# A nanobody against the archaeal DNA-binding protein Maeo_0998

Target, Maeo_0998: MDIEEIKRQKMMELQQQQAQGAPNPEEIQQQQEQERAAYEAQKKQIMKKILSEEARHRLSNIKMVKPEFAEQVEMQLIQLAQSGRLPIPVSDEYFKTLLDQLYTMGSAKKKRDIKFVRK

Starting nanobody: QVQLQESGGGLEQPGGSLRLSCATSGVIFNVYQKGWYRQAPGKQRELVATFIGKDLIYYADFVEGRFTISRDNAKNTVYLQMNGLRPEDTAVYYCHALELLPGMSGYRDYWGQGTQVTVSS

The predicted pose of the binder on its target:
């Protein structure tokens, strides 16, 4: 297959997309919102399997304050769980220790002495 | 360049004791777990005991208070004191470290070559 054949195939695909009615912006936004809601529900069920109740409560509080950080934490937990590296169910003490270390790493650009201080 | 080196395995009688050592050469920057796994023939590798972060310690349920993990930070060495050994403890014991990668982009495992522990039946 040569480069000119690839170009022709791609041009044909683009012409077909232009001939088909694209969803309007409202329809795209609604579909994206539904996909996001399903994704969040799936993560919540996974977290119920991984984390102790107390650790889940802590995660919920973090989501309210730092949602982007909470998302990164959830992804890290899923990776560790899939590899068999987590002592499931993850205790709140284990989870606090992970958060402290991840928070320090996530603030490498501009370090602040902000800690999750307990006891 | 990072190497974990186990020692202290061997043959023991039921109820006996062994002390495993793991020295680390090189630098691991964001260590989250450092401790011991084991693998018996035909079984999956399983966590035995580990330090988590600075001072938290985890023991698997099957340890039942018989093993104690400790460390000497000056020597970059972690230990597993194994008391009350049972035939079920027969396995290759691996030193393990888990590094969290920058930008929360994942993790990296480091494994030693393993040391055989055999408890006669």
């Amino acid at each position: 297959m040569d480069i000119e054949e690839i170009k022709r195939q791609k041009m044909m695909e683009l012409q077909q997309q232009q001939a088909q009615g694209a969803p309007n912006p409202e329809e795209i936004q609604q579909q994206q919102e539904q996909e996001r809601a399903a994704y969040e529900a799936q993560k919540k069920q996974i977290m119920k399997k991984i984390l102790s109740e107390e650790a889940r409560h802590r995660l919920s509080n973090i989501k309210m304050v730092k949602p982007e950080f909470a998302e990164q934490v959830e992804m890290q937990l899923i990776q560790l769980a899939q590899s068999g590296r987590l002592p499931i169910p993850v205790s709140d003490e284990y989870f606090k220790t992970l958060l402290d270390q991840l928070y320090t790493m996530g603030s490498a650009k501009k370090k602040r002495d902000i800690k999750f201080v307990r006891k | 360049q990072v190497q974990l080196q186990e020692s202290g395995g061997g043959l023991e009688q039921p109820g006996g004791s062994l002390r495993l050592s793991c020295a680390t050469s090189g630098v691991i920057f964001n260590v989250y777990q450092k401790g011991w796994y084991r693998q018996a023939p035909g079984k999956q590798r399983e966590l035995v005991a580990t330090f988590i972060g600075k001072d938290l310690i985890y023991y698997a349920d099957f340890v039942e208070g018989r093993f104690t993990i400790s460390r000497d930070n000056a020597k970059n060495t972690v230990y597993l004191q194994m008391n009350g050994l049972r035939p079920e403890d027969t396995a290759v014991y691996y030193c393990h470290a888990l590094e969290l990668l920058p930008g929360m982009s994942g993790y990296r495992d480091y494994w030693g070559q393993g040391t055989q522990v055999t408890v006669s039946s």

The site is mostly helical, with a loop carrying target R85 and P87. The nanobody's CDR1 lies against target Y94, T97, L98 and Q101, while CDR2 covers P87, E93, Y94 and T97. CDR3 reaches from target F69 through L80 and R85 to M105. Residues are numbered sequentially along each chain, not by an antibody scheme.

All structures and binding effects here are computed, not measured, and may be mistaken. Each candidate is built on the current lead, initially the starting nanobody, and compared with it. Changes always name binder residues.

## 1. D109→Q

With D109→Q, the nanobody is expected to be a much weaker binder. In CDR3, D109 forms a salt bridge with target R85. Glutamine can hydrogen-bond but has no charge to pair with arginine. The candidate has no reliable docked structure, so loss of the ion pair is a likely explanation, though an inferred one.

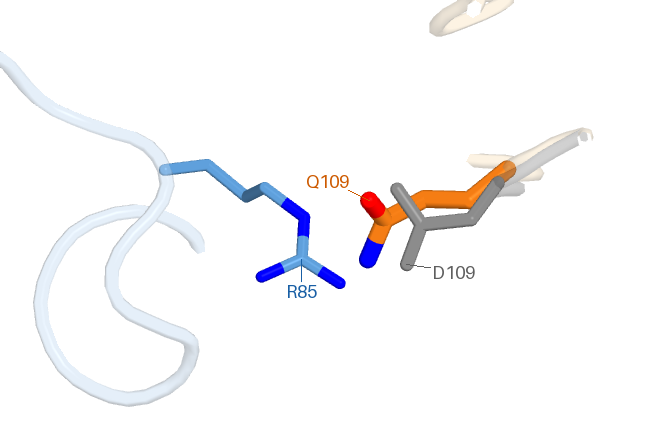
D109→Q, overlaid on the earlier design's pose near target R85, with the old side chain gray, the new one orange and target residues blue. The close-ups each come from a single predicted structure, whose polar contacts are dashed; the text counts only contacts that most of the models share.

## 2. Y58→E

Y58→E is expected to give a weaker binder. This CDR2 tyrosine rests against target P87, and aromatic rings make good partners for proline. Glutamate offers a charge in place of that flat face, which probably suits the spot poorly, although the new complex is too uncertain to inspect.

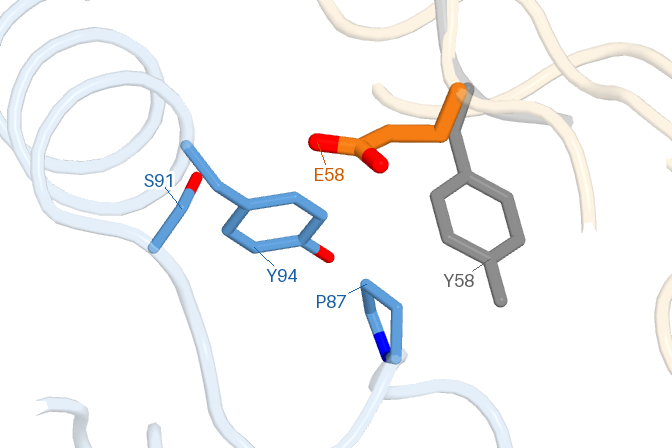
Y58→E with target P87, S91 and Y94.

## 3. N30→F

The N30→F candidate is expected to be a weaker binder. Either residue at this CDR1 position makes a backbone hydrogen bond to target Q101 and leans on M105. The contacts do not explain the decline.

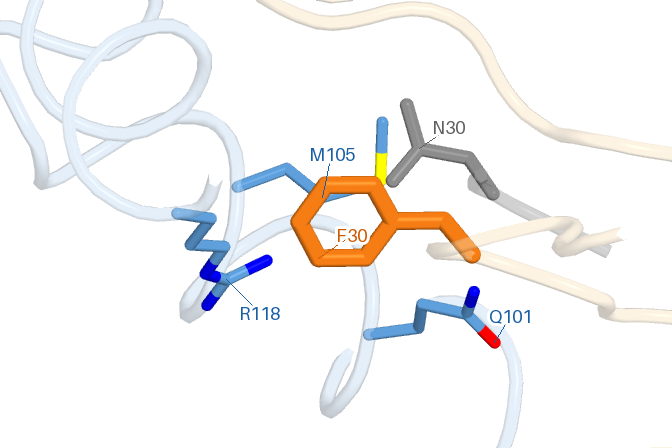
N30→F with target Q101, M105 and R118.

## 4. I52→V/P102→I

Together, I52→V/P102→I are expected to make a stronger binder. In CDR2, the smaller valine keeps isoleucine's contacts with target Y94 and T97. In CDR3, P102 only grazes target M105, whereas I102 lies against target K109, whose long side chain offers some nonpolar surface. Removing proline may also free the loop. Neither change can be credited alone, and both pass into the new lead.

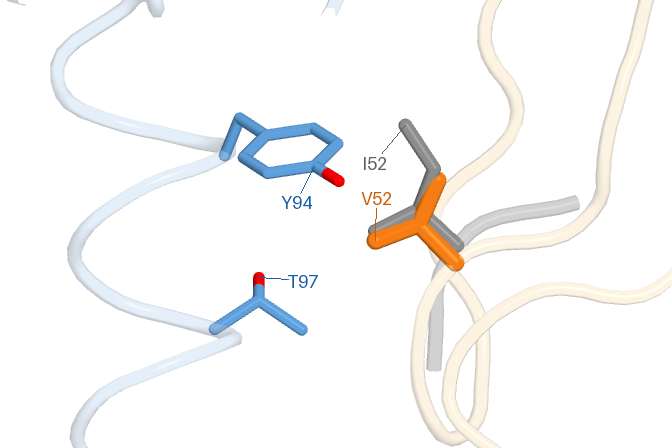
I52→V with target Y94 and T97.

## 5. Q33→W/L101→R

A much weaker binder is expected from Q33→W/L101→R. In CDR1, Q33 hydrogen-bonds to target Y94, while L101 in CDR3 just brushes target M105. Tryptophan may crowd the polar contact, and arginine brings a charge near methionine. No dependable pose emerges, and the two effects cannot be separated.

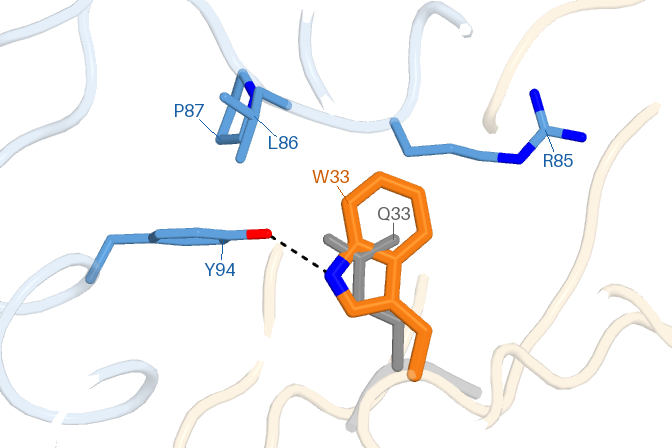
Q33→W with target R85, L86, P87 and Y94.

## 6. Y107→T

Y107→T is expected to leave the nanobody a weaker binder. The CDR3 tyrosine spreads across target Q79, L80 and S83 and hydrogen-bonds to S83. Threonine reaches only L80, and the backbone hydrogen bond from binder N30 to target Q101 also disappears. The short side chain probably covers too little of this helix.

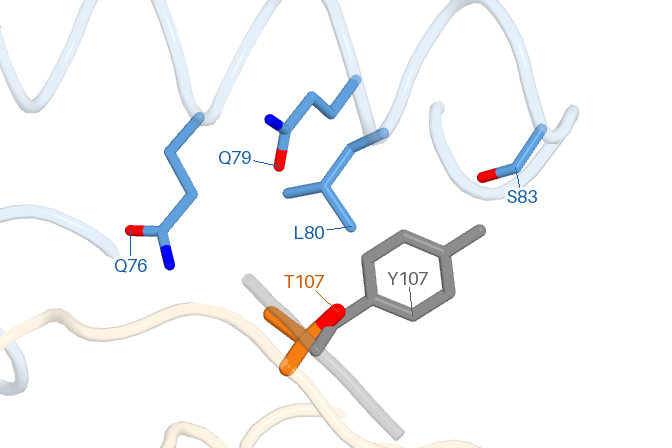
Y107→T with target Q76, Q79, L80 and S83.

## 7. L56→N

After L56→N, the expectation is a weaker binder. Leucine in CDR2 sits against target E93 and Y94, and asparagine trades that packing for a hydrogen bond to T97. Binder Y32 also loses its hydrogen bond to the target L98 backbone, and Y107 its packing against target S83. The new bond apparently does not repay these losses.

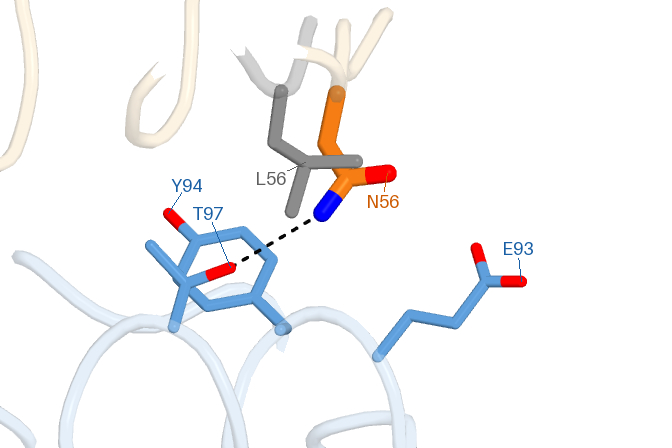
L56→N with target E93, Y94 and T97.

## 8. Y58→T/L98→W

The pair Y58→T/L98→W is expected to produce a much weaker binder. Threonine removes the ring that meets target P87. Binder L98, in CDR3, nestles against target L80 and R85, where tryptophan may be too bulky. Either could be responsible, and the candidate cannot be placed on the target with confidence.

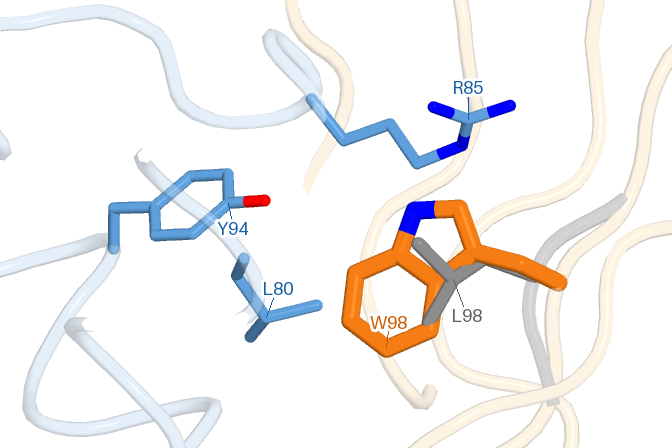
Binder L98→W with target L80, R85 and Y94.

## 9. Y107→V

Y107→V is expected to yield a weaker binder. Like threonine, valine keeps target L80 but gives up Q79 and S83, and the bond from binder N30 to target Q101 is again lost. Binder W111 newly meets target R85, without making up the difference. Polar and nonpolar short side chains both fall behind, suggesting that reach matters here.

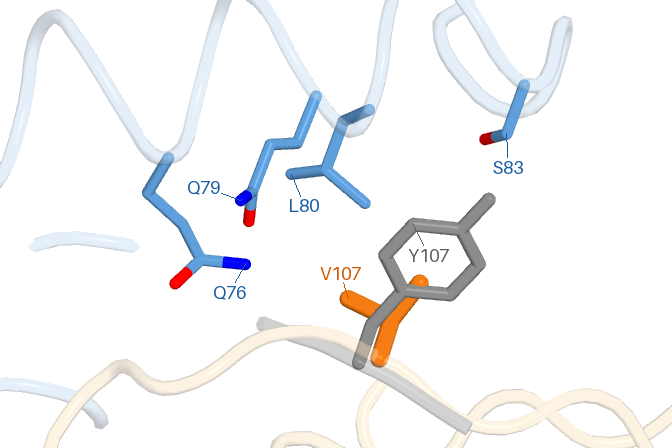
Y107→V with target Q76, Q79, L80 and S83.

## 10. V52→L/M104→F

With V52→L/M104→F, a weaker binder is expected. Leucine at 52 keeps target Y94 but loses T97, which binder L56 picks up. In CDR3, phenylalanine retains methionine's contacts with target F69, Q72 and L102 and adds V73. A rigid ring might fit less comfortably than flexible methionine, but the contacts do not reveal which change costs more.

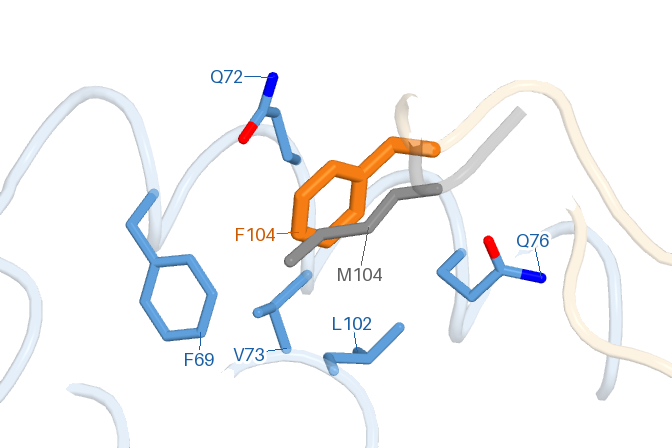
M104→F with target F69, Q72, V73, Q76 and L102.

## 11. D109→Q

On the current lead, D109→Q is expected to give a much weaker binder. As in the starting nanobody, it removes the charge that pairs with target R85 and leaves no trustworthy pose. The changes at 52 and 102 do not appear to reduce reliance on this salt bridge.

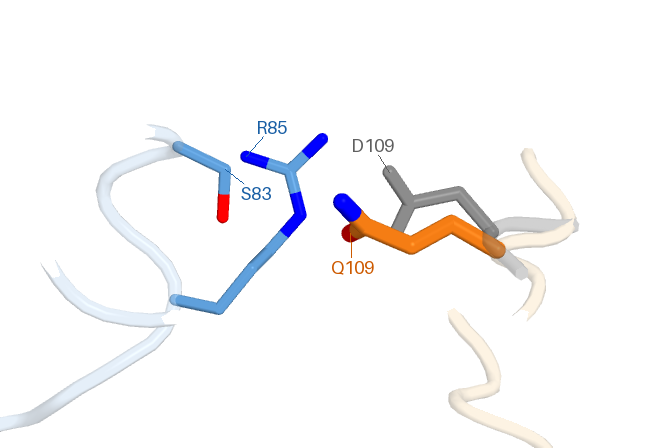
D109→Q, overlaid on the earlier design's pose near target S83 and R85.

## 12. Y107→F

The Y107→F candidate is expected to be a stronger binder. Phenylalanine gives up the hydrogen bond to target S83, yet still covers Q79, L80 and S83 and now meets R85 too. Read alongside threonine and valine, this suggests that the ring is what counts, while the hydroxyl is dispensable. F107 joins V52 and I102 in the current lead.

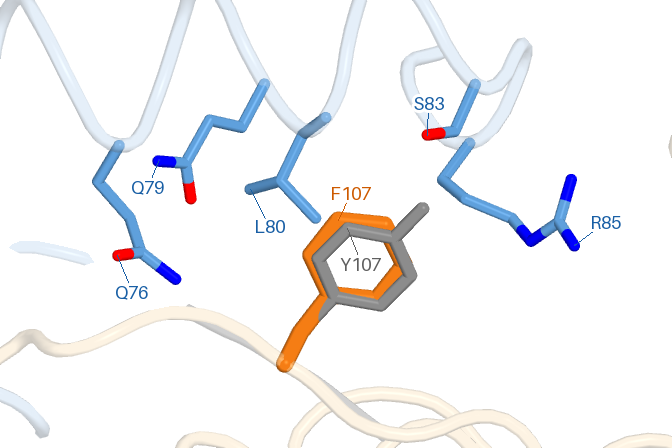
Y107→F with target Q76, Q79, L80, S83 and R85.

## 13. Q33→F

Q33→F is expected to make a much weaker binder. In the current lead, Q33 hydrogen-bonds to target Y94 and to the backbone of R85. Phenylalanine can do neither, and the docking becomes uncertain. Together with the earlier tryptophan candidate, this points to a polar position with little tolerance for a large ring.

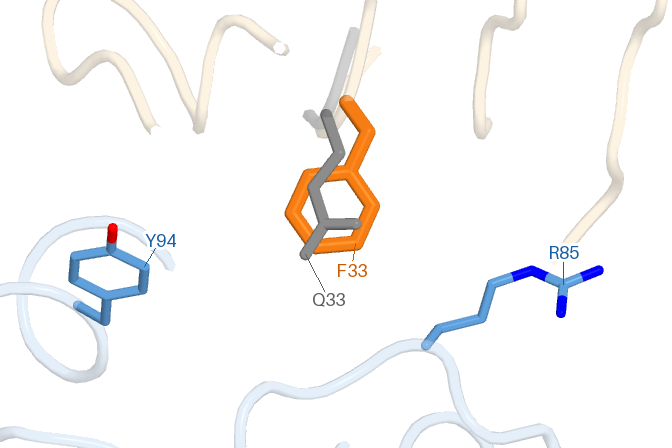
Q33→F with target R85 and Y94.

## 14. G53→T/I102→R

For G53→T/I102→R, the expected result is a much weaker binder. G53 in CDR2 skims target T97 and Q101, and threonine settles against T97. I102 now only brushes target M105, as does its replacement. These contacts hardly explain so large a drop. The CDR2 backbone may need glycine's flexibility, or arginine may be unwelcome near the target's lysine-rich tail.

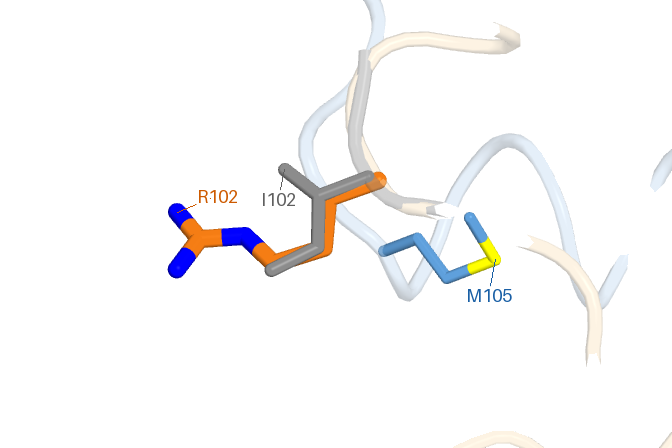
Binder I102→R with target M105.

## 15. F107→V/D109→Y

F107→V/D109→Y is expected to be a much weaker binder than the current lead. It removes both the ring over target Q79, L80, S83 and R85 and the salt bridge to R85, and no convincing complex results. Earlier single changes suggest that both losses contribute.

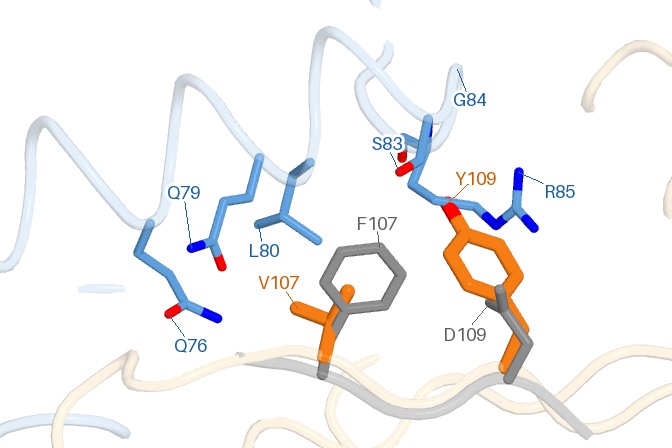
F107→V/D109→Y, overlaid on the earlier design's pose near target Q76, Q79, L80, S83, G84 and R85.

## 16. Y32→F

From Y32→F, a stronger binder is expected. The CDR1 tyrosine lies against target Y94, T97, L98 and Q101, and hydrogen-bonds to the backbone of Y94 and L98. Phenylalanine preserves the packing without those bonds, and binder Q33 also loses its bond to the target R85 backbone. The contacts alone do not explain the gain. One possibility is that burying the hydroxyl costs more than it returns, since helical backbone groups already have partners. F32 is carried into the current lead.

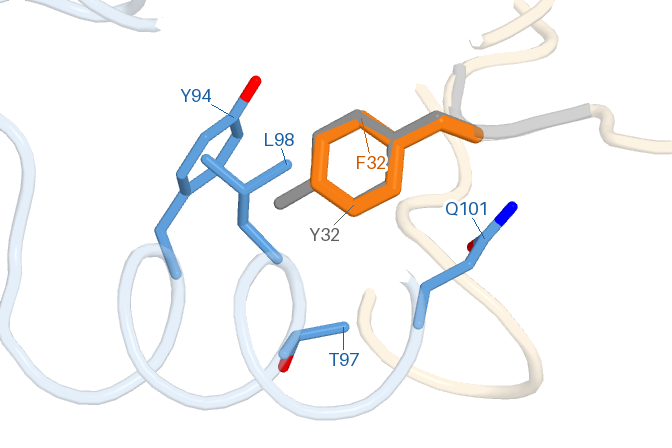
Y32→F with target Y94, T97, L98 and Q101.

## 17. V52→P/S105→G

The changes V52→P/S105→G are expected to give a much weaker binder. Valine by now rests only on target Y94, as does proline. In CDR3, S105 grazes target Q76, and glycine makes similarly light contact with M75, Q76 and Q79. Binder Q33 regains its bond to target R85, and L100 gains target Q76 and L102, but M104 comes away from target F69 and L102. Both changes alter backbone flexibility, so a shift that unseats M104 is plausible, though neither can be singled out.

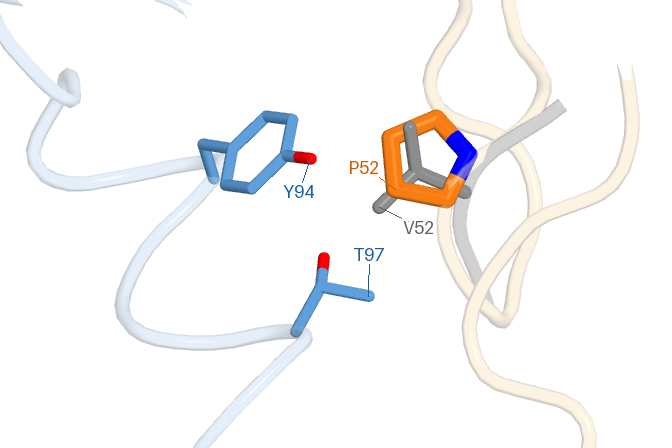
V52→P with target Y94 and T97.

## The final design and what the target wants

Candidate 16 is the best overall, carrying Y32→F/I52→V/P102→I/Y107→F. It is expected to be a much stronger binder than the starting nanobody, and its interface is modelled with confidence.

Final nanobody: QVQLQESGGGLEQPGGSLRLSCATSGVIFNVFQKGWYRQAPGKQRELVATFVGKDLIYYADFVEGRFTISRDNAKNTVYLQMNGLRPEDTAVYYCHALELLIGMSGFRDYWGQGTQVTVSS

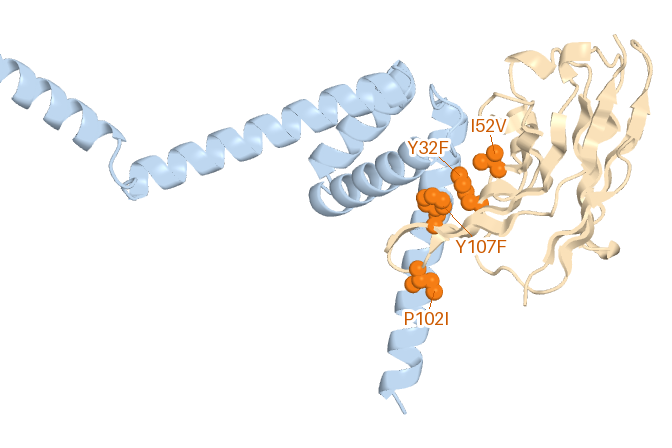
The final complex, with the target pale blue, the binder pale orange and side chains that differ from the start as orange spheres.

The predictions favor an acidic residue at binder 109, facing target R85, and glutamine at 33, hydrogen-bonding to target Y94. They prefer phenylalanine to tyrosine at 32, against the target's Y94 to Q101 stretch, and at 107, over Q79, L80, S83 and R85. Binder Y58 on target P87 and L56 on E93 and Y94 both fare better than the polar replacements tried.

The favored design also keeps binder L98 against target L80 and R85, L100 against Q101 and M105, and M104 against F69, Q72, V73 and L102. Backbone hydrogen bonds join binder N30 and V31 to target Q101, and G106 to Q76. V52 and I102 are supported only as a pair.

The predictions argue most firmly against neutralizing binder 109 or putting a large ring at 33, and also against shortening 107 or placing phenylalanine at 30. Added bulk at 98 or 104, arginine at 101 or 102, and proline or glycine swaps at 52, 53 or 105 deserve caution, though each appears only alongside another change.